# Reading a minibinder's interface with an AraC family regulator

The target is an AraC family transcriptional regulator from Balneolaceae, possibly just one domain of it: MKRQPELPIDSAYETLESNLKTIDRVSEWAEFCNYTSSKKFSRLFRNRYGVRPIVIIKKLKLRIATALLMENDLSSFEIAREIGKRDEQALYHFFVQQTGNSPSFYRKKIREKCQAKKQEKKTTE

The starting design is a helical minibinder of 66 residues: MSEREALERLIKAIRKAIKSGDELKARELLGEFFDAARQMPDYDPSEVRYLLRLFRLIIEEKFEDQ

The binder's third helix lies across a largely helical site, setting Leu51, Leu54, Phe55, Leu57 and Ile58 against a patch that includes the target's Tyr13, Tyr49, Ile56 and Leu60. Its first helix meets the target from Asn47 to Gly50. Nothing here was measured: every structure and every effect is a computed prediction. Each mutant is made from, and compared with, the best design so far, called the incumbent.

## The hydrophobic face of the third helix

How does changing phenylalanine 55 to tyrosine affect the binder? It probably underperforms the incumbent. Either ring rests on the target's Tyr49, so the added hydroxyl brings no new partner, while the binder's Leu54 loses touch with the target's Phe45. A polar tip may sit awkwardly in this greasy patch.

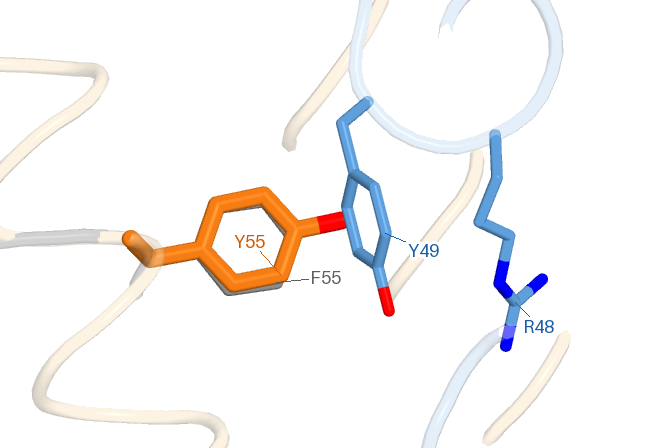
Phenylalanine 55 to tyrosine beside the target's Arg48 and Tyr49, with the old side chain gray, the new one orange and target residues blue. Here and below, any dashes link polar atoms that lie close in one sampled model; the text follows the consensus of the predictions, so the two can differ.

Should changing leucine 57 to tryptophan weaken binding? Yes, it is predicted to be far worse. The leucine nestles among the target's Tyr13, Ile56, Leu60 and Arg63, whereas the mutant cannot be placed reliably. A rigid double ring is plausibly the wrong shape for that space.

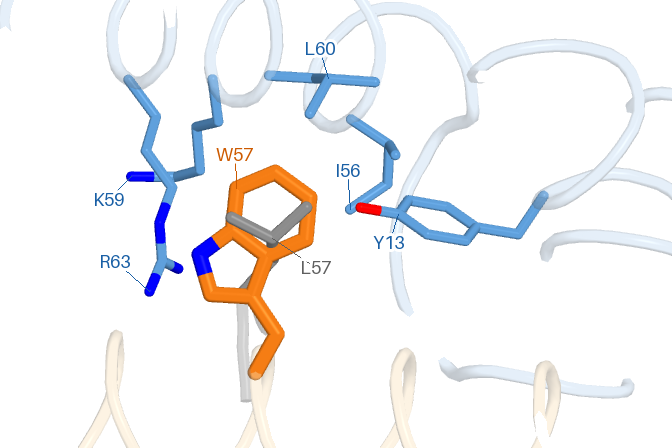
Leucine 57 to tryptophan, with the target's Tyr13, Ile56, Lys59, Leu60 and Arg63.

Would changing leucine 54 to tyrosine give a firmer hold? No, the predicted hold is much weaker. Leu54 sits at the heart of the site, touching the target's Tyr13, Phe45, Tyr49 and Ile56, and with tyrosine no dependable binding arrangement emerges. This hollow seems closely fitted to leucine.

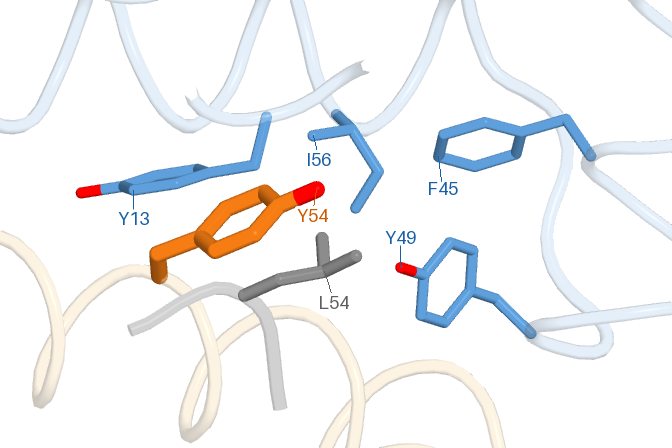
Leucine 54 to tyrosine, with the target's Tyr13, Phe45, Tyr49 and Ile56.

After changing leucine 57 to tyrosine and aspartate 65 to tryptophan, how does the binder compare? It is expected to bind far worse. Asp65, in a loop, has no lasting target contact to lose, but Leu57 is well packed, and the mutant's placement is uncertain. Another ring at 57 is the likelier culprit, though the two effects are not separated.

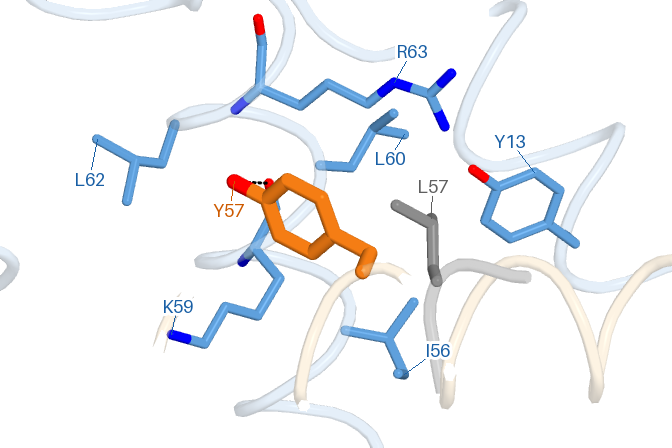
Leucine 57 to tyrosine, with the target's Tyr13, Ile56, Lys59, Leu60, Leu62 and Arg63.

Does changing leucine 54 to phenylalanine and glutamate 61 to tyrosine cost anything? Yes, a great deal of predicted binding. Phe54 keeps the leucine's partners, and Tyr61 adds the target's Val51 to Val55 and Lys59. Elsewhere, Leu57 trades the target's Tyr13 for Lys59, Ile11 leaves its Arg48, and Leu51 leaves its Asp10. The larger rings may nudge the binder out of its seat.

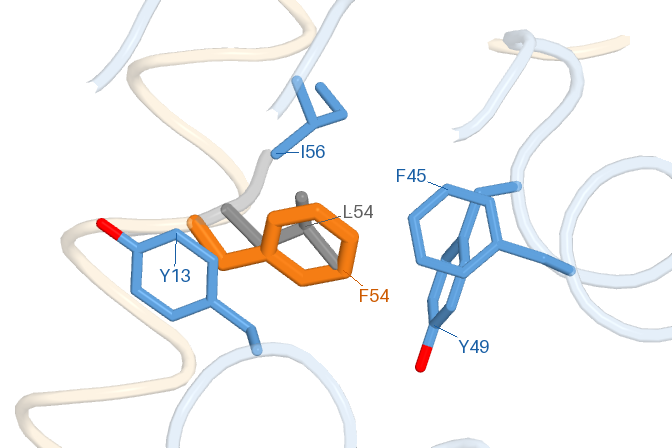
Leucine 54 to phenylalanine, with the target's Tyr13, Phe45, Tyr49 and Ile56.

## Near the target's acidic helix

What does changing tyrosine 50 to arginine do? It probably underperforms the incumbent by a wide margin. The tyrosine spans the target's Tyr13, Glu14 and Glu17, while arginine reaches only Glu14, forming a salt bridge. The binder's Leu51 and Leu54 also slip from the target's Asp10 and Phe45, respectively. An exposed charge pair is apparently a poor substitute for the ring's broad packing.

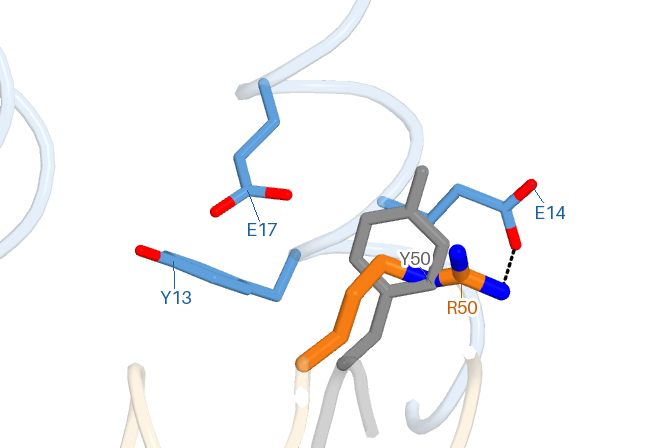
Tyrosine 50 to arginine, with the target's Tyr13, Glu14 and Glu17.

Should changing leucine 51 to arginine and leucine 54 to valine make binding worse? Yes, far worse in the prediction. Leu51 lies against the target's Asp10 and Tyr49, with Leu54 in the central hollow, and the mutant finds no convincing position. Arginine brings charge to a hydrophobic edge and valine may underfill the hollow; either could be responsible.

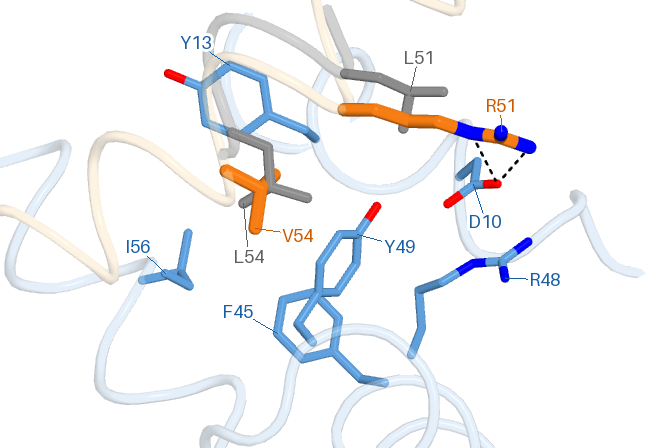
Leucine 51 to arginine and leucine 54 to valine, with the target's Asp10, Tyr13, Phe45, Arg48, Tyr49 and Ile56.

With tyrosine 50 changed to isoleucine and arginine 53 to tyrosine, would the binder hold more firmly? No, it is expected to hold much less firmly. Both original residues touch the target's Tyr13, and Arg53 pairs with its Glu17. The mutant has no trustworthy fit, perhaps because it gives up the ring at 50 and that salt bridge together.

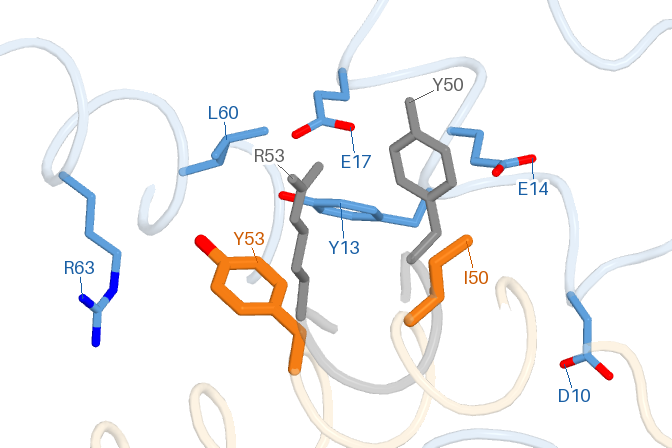
Tyrosine 50 to isoleucine and arginine 53 to tyrosine, with the target's Asp10, Tyr13, Glu14, Glu17, Leu60 and Arg63.

## The first helix and the rim of the site

Following a change of isoleucine 11 to glutamate and leucine 57 to valine, how does binding compare? It is predicted to be much worse. Glu11 replaces packing on the target's Arg48 with a salt bridge, but the binder's Glu8 loses its own bridge to that arginine, and Arg15 loses its hydrogen bond to the target's Asn47 backbone. The shorter Val57 reaches only the target's Ile56 and Lys59. Both helices give up contacts, so neither mutation can be blamed alone.

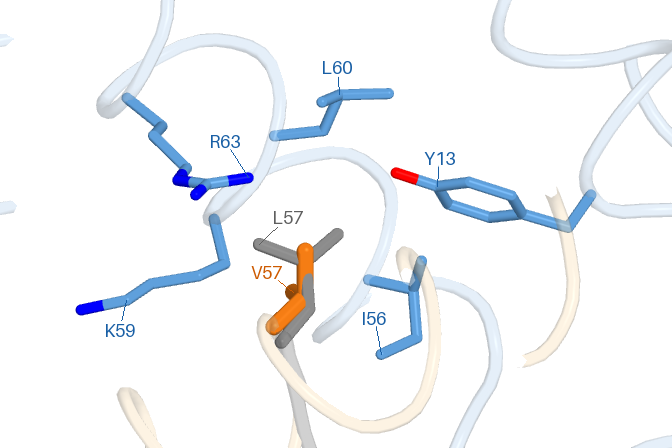
Leucine 57 to valine, with the target's Tyr13, Ile56, Lys59, Leu60 and Arg63.

Does changing glutamate 47 to glutamine cost any binding? No, it gains predicted binding, and this mutant becomes the incumbent. The glutamate has no steady contact, and the glutamine only grazes the target's Asp10. The binder's Glu8 no longer sits close to that aspartate, and Leu57 picks up the target's Lys59. Removing a negative charge near an acidic surface probably eases repulsion.

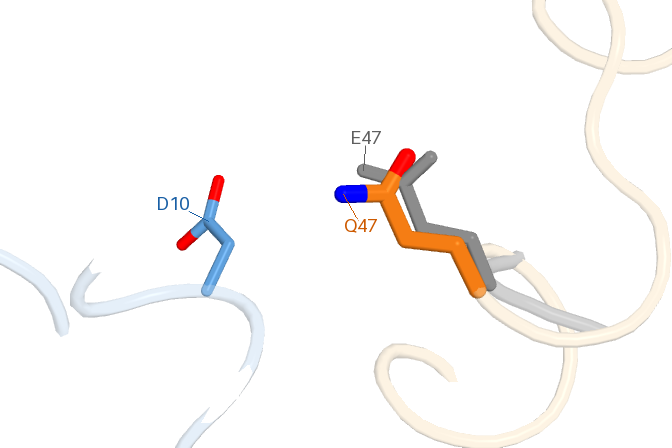
Glutamate 47 to glutamine, with the target's Asp10.

How does the new incumbent fare on changing arginine 15 to alanine and arginine 56 to serine? It probably falls far behind. Arg15 hydrogen bonds to the target's Asn47 backbone and lies along Tyr49 and Gly50, whereas alanine merely brushes Arg48. Position 56, previously without a steady partner, gains a hydrogen bond to the target's Arg63, while Leu54 loses Phe45. The new bond seemingly cannot offset the losses.

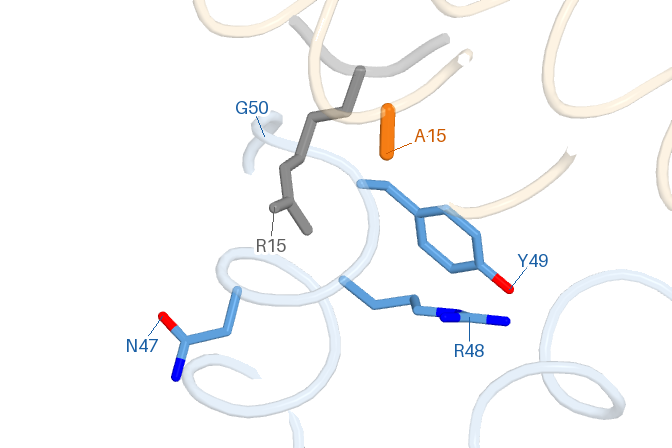
Arginine 15 to alanine, with the target's Asn47, Arg48, Tyr49 and Gly50.

## Along the length of the third helix

Should changing leucine 57 to glutamine weaken binding? Yes, it is expected to weaken greatly. In this incumbent the leucine touches the target's Tyr13, Lys59 and Leu60, but with glutamine the complex cannot be modelled with confidence. The two are similar in size, which suggests that this position needs hydrophobic character as well as the right shape.

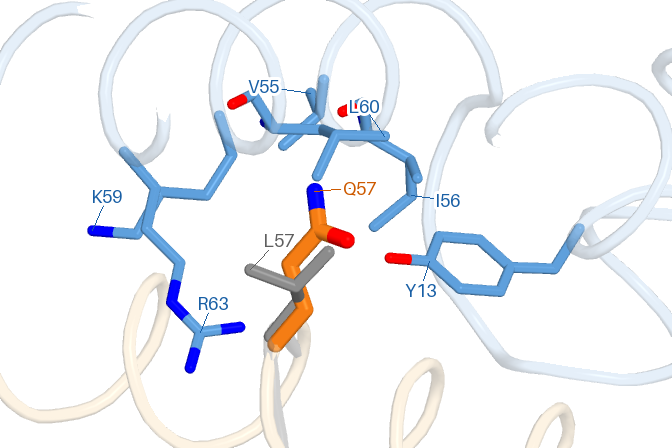
Leucine 57 to glutamine, overlaid on the incumbent's pose, with the target's Tyr13, Val55, Ile56, Lys59, Leu60 and Arg63.

Would changing tyrosine 50 to arginine and glutamate 60 to tyrosine tighten the grip? No, the modelled grip is far looser. Arg50 again swaps broad packing for a salt bridge with the target's Glu14, and the binder's Arg53 and Leu54 lose the target's Tyr13 and Phe45, respectively. Tyr60 leans on the target's Arg63, which the glutamate only skimmed, but this does not rescue a mutation already costly by itself.

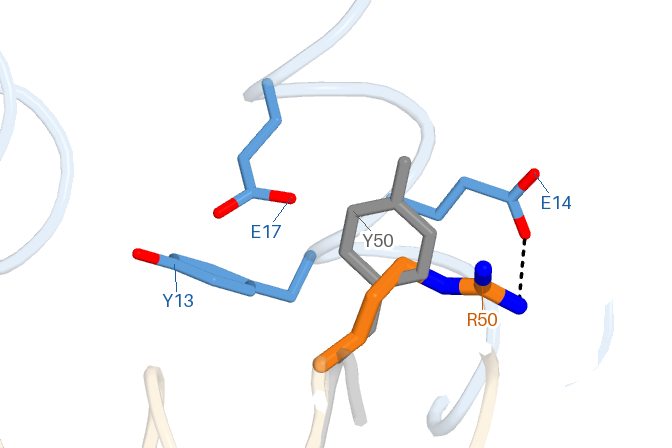
Tyrosine 50 to arginine, with the target's Tyr13, Glu14 and Glu17.

After changing phenylalanine 55 to tyrosine and isoleucine 58 to tryptophan, where does the binder stand? It is predicted to bind much worse. Tyr55 stays on the target's Tyr49 and now hydrogen bonds to its backbone. Trp58 keeps the target's Val51 but exchanges Tyr49 for Gly50, and the binder's Ile11, Tyr50 and Leu51 each lose a partner. Tyr55 alone was less damaging, so the tryptophan's bulk may add to the harm.

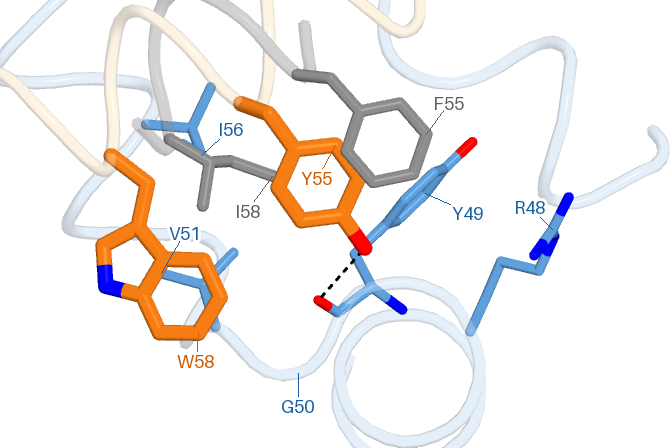
Phenylalanine 55 to tyrosine and isoleucine 58 to tryptophan, with the target's Arg48, Tyr49, Gly50, Val51 and Ile56.

Is there a price for changing leucine 51 to phenylalanine and glutamate 61 to arginine? Yes, a heavy loss of predicted binding. Leu51 touches the target's Asp10 and Tyr49, and Glu61 its Val55 and Lys59, but the mutant settles into no credible arrangement. The ring could crowd Tyr49, or the arginine could repel Lys59.

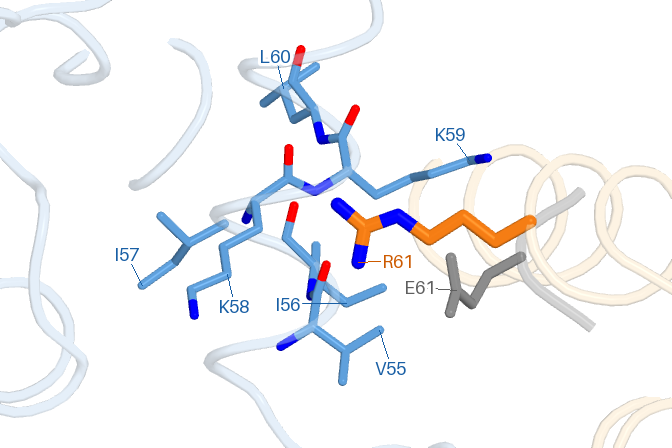
Glutamate 61 to arginine, overlaid on the incumbent's pose, with the target's Val55, Ile56, Ile57, Lys58, Lys59 and Leu60.

## Flanking contacts on both helices

What is the effect of changing isoleucine 14 to methionine and glutamate 61 to histidine? The mutant probably outperforms the incumbent, and it takes over. Position 14 makes no steady target contact either way, and His61 rests on the target's Val55 and Lys59 as the glutamate did. The binder's Leu7 takes Leu51's place against the target's Asp10, Lys62 hydrogen bonds to the target's Gly50 backbone, and Arg15 stops packing on Tyr49 and Gly50. The binder may settle a little differently, but these contacts do not reveal which mutation helps.

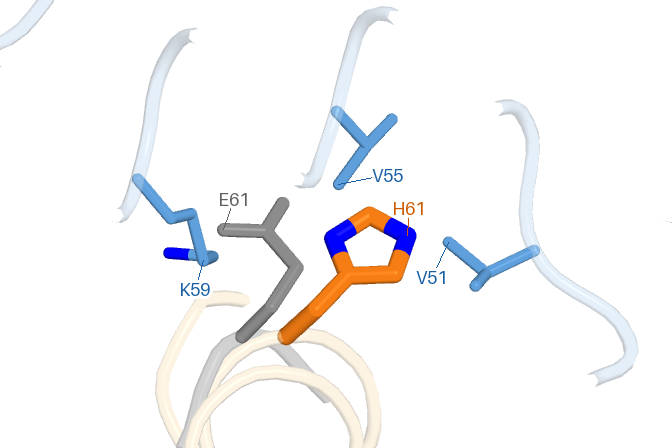
Glutamate 61 to histidine, with the target's Val51, Val55 and Lys59.

Should changing arginine 15 to alanine, by itself, make binding worse? Yes, it is predicted to be far worse. Arg15 now hydrogen bonds to the backbone of the target's Asn47 and Arg48, while alanine only touches Tyr49. The new Leu7 and Lys62 contacts vanish too, although the binder's Lys19 and Leu51 gain some packing. The arginine appears to anchor the first helix.

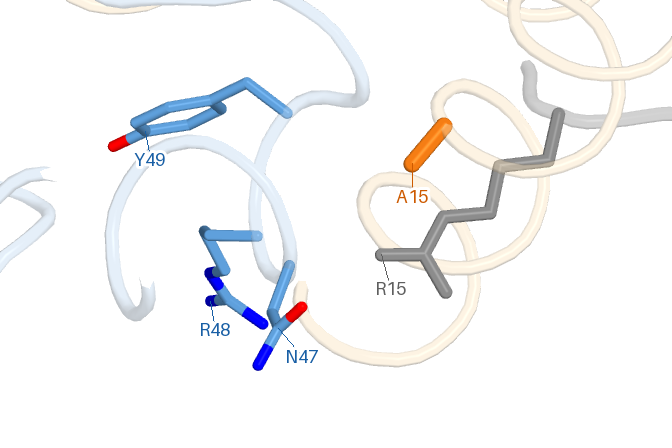
Arginine 15 to alanine, with the target's Asn47, Arg48 and Tyr49.

Would changing tyrosine 50 to alanine give a firmer hold? No, the expected hold is weaker. Alanine keeps the target's Glu14 but loses Tyr13 and Glu17, and the binder's Leu7, Arg15 and Lys62 each lose a contact. Its Ser46 and Gln47 form new hydrogen bonds to the target's Glu14 and Asp10 backbone, respectively. These may explain why alanine costs less than arginine did in earlier incumbents.

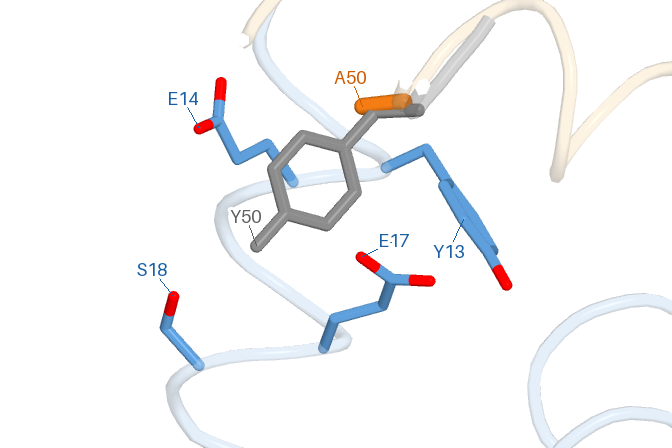
Tyrosine 50 to alanine, with the target's Tyr13, Glu14, Glu17 and Ser18.

## What this target asks of a binder

The best design carries isoleucine 14 to methionine, glutamate 47 to glutamine and glutamate 61 to histidine: MSEREALERLIKAMRKAIKSGDELKARELLGEFFDAARQMPDYDPSQVRYLLRLFRLIIEHKFEDQ

It is predicted to bind better than the starting design, with a confidently modelled interface.

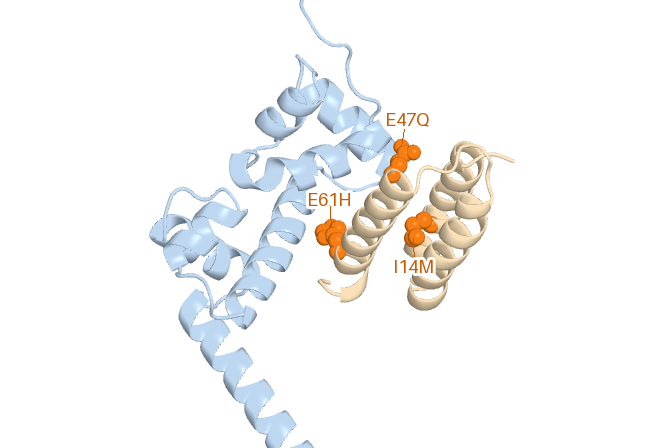
The whole final complex, with the target pale blue, the binder pale orange and side chains that differ from the start as orange spheres.

The predictions favor a closely fitted hydrophobic face on the third helix. Leu54 and Leu57 carry its center, against the target's Tyr13 and Ile56, and Phe55 suits the target's Tyr49 better than tyrosine does. Leu51 and Ile58 also seem worth keeping, though they were only changed alongside other residues.

Around that core, the predictions favor an aromatic ring at binder position 50, across the target's Tyr13, Glu14 and Glu17, and an arginine at 15 to bond with the target's backbone at Asn47 and Arg48. The best design also retains salt bridges from Glu8, Arg53 and Glu60 to the target's Arg48, Glu17 and Arg63, respectively. The predicted gains lie outside the core: neutral glutamine at 47, near the target's Asp10, and Met14 together with His61.

The changes to avoid are bulky rings or polar groups in place of the central leucines, probably shorter side chains there too, and trading broad packing for a lone salt bridge.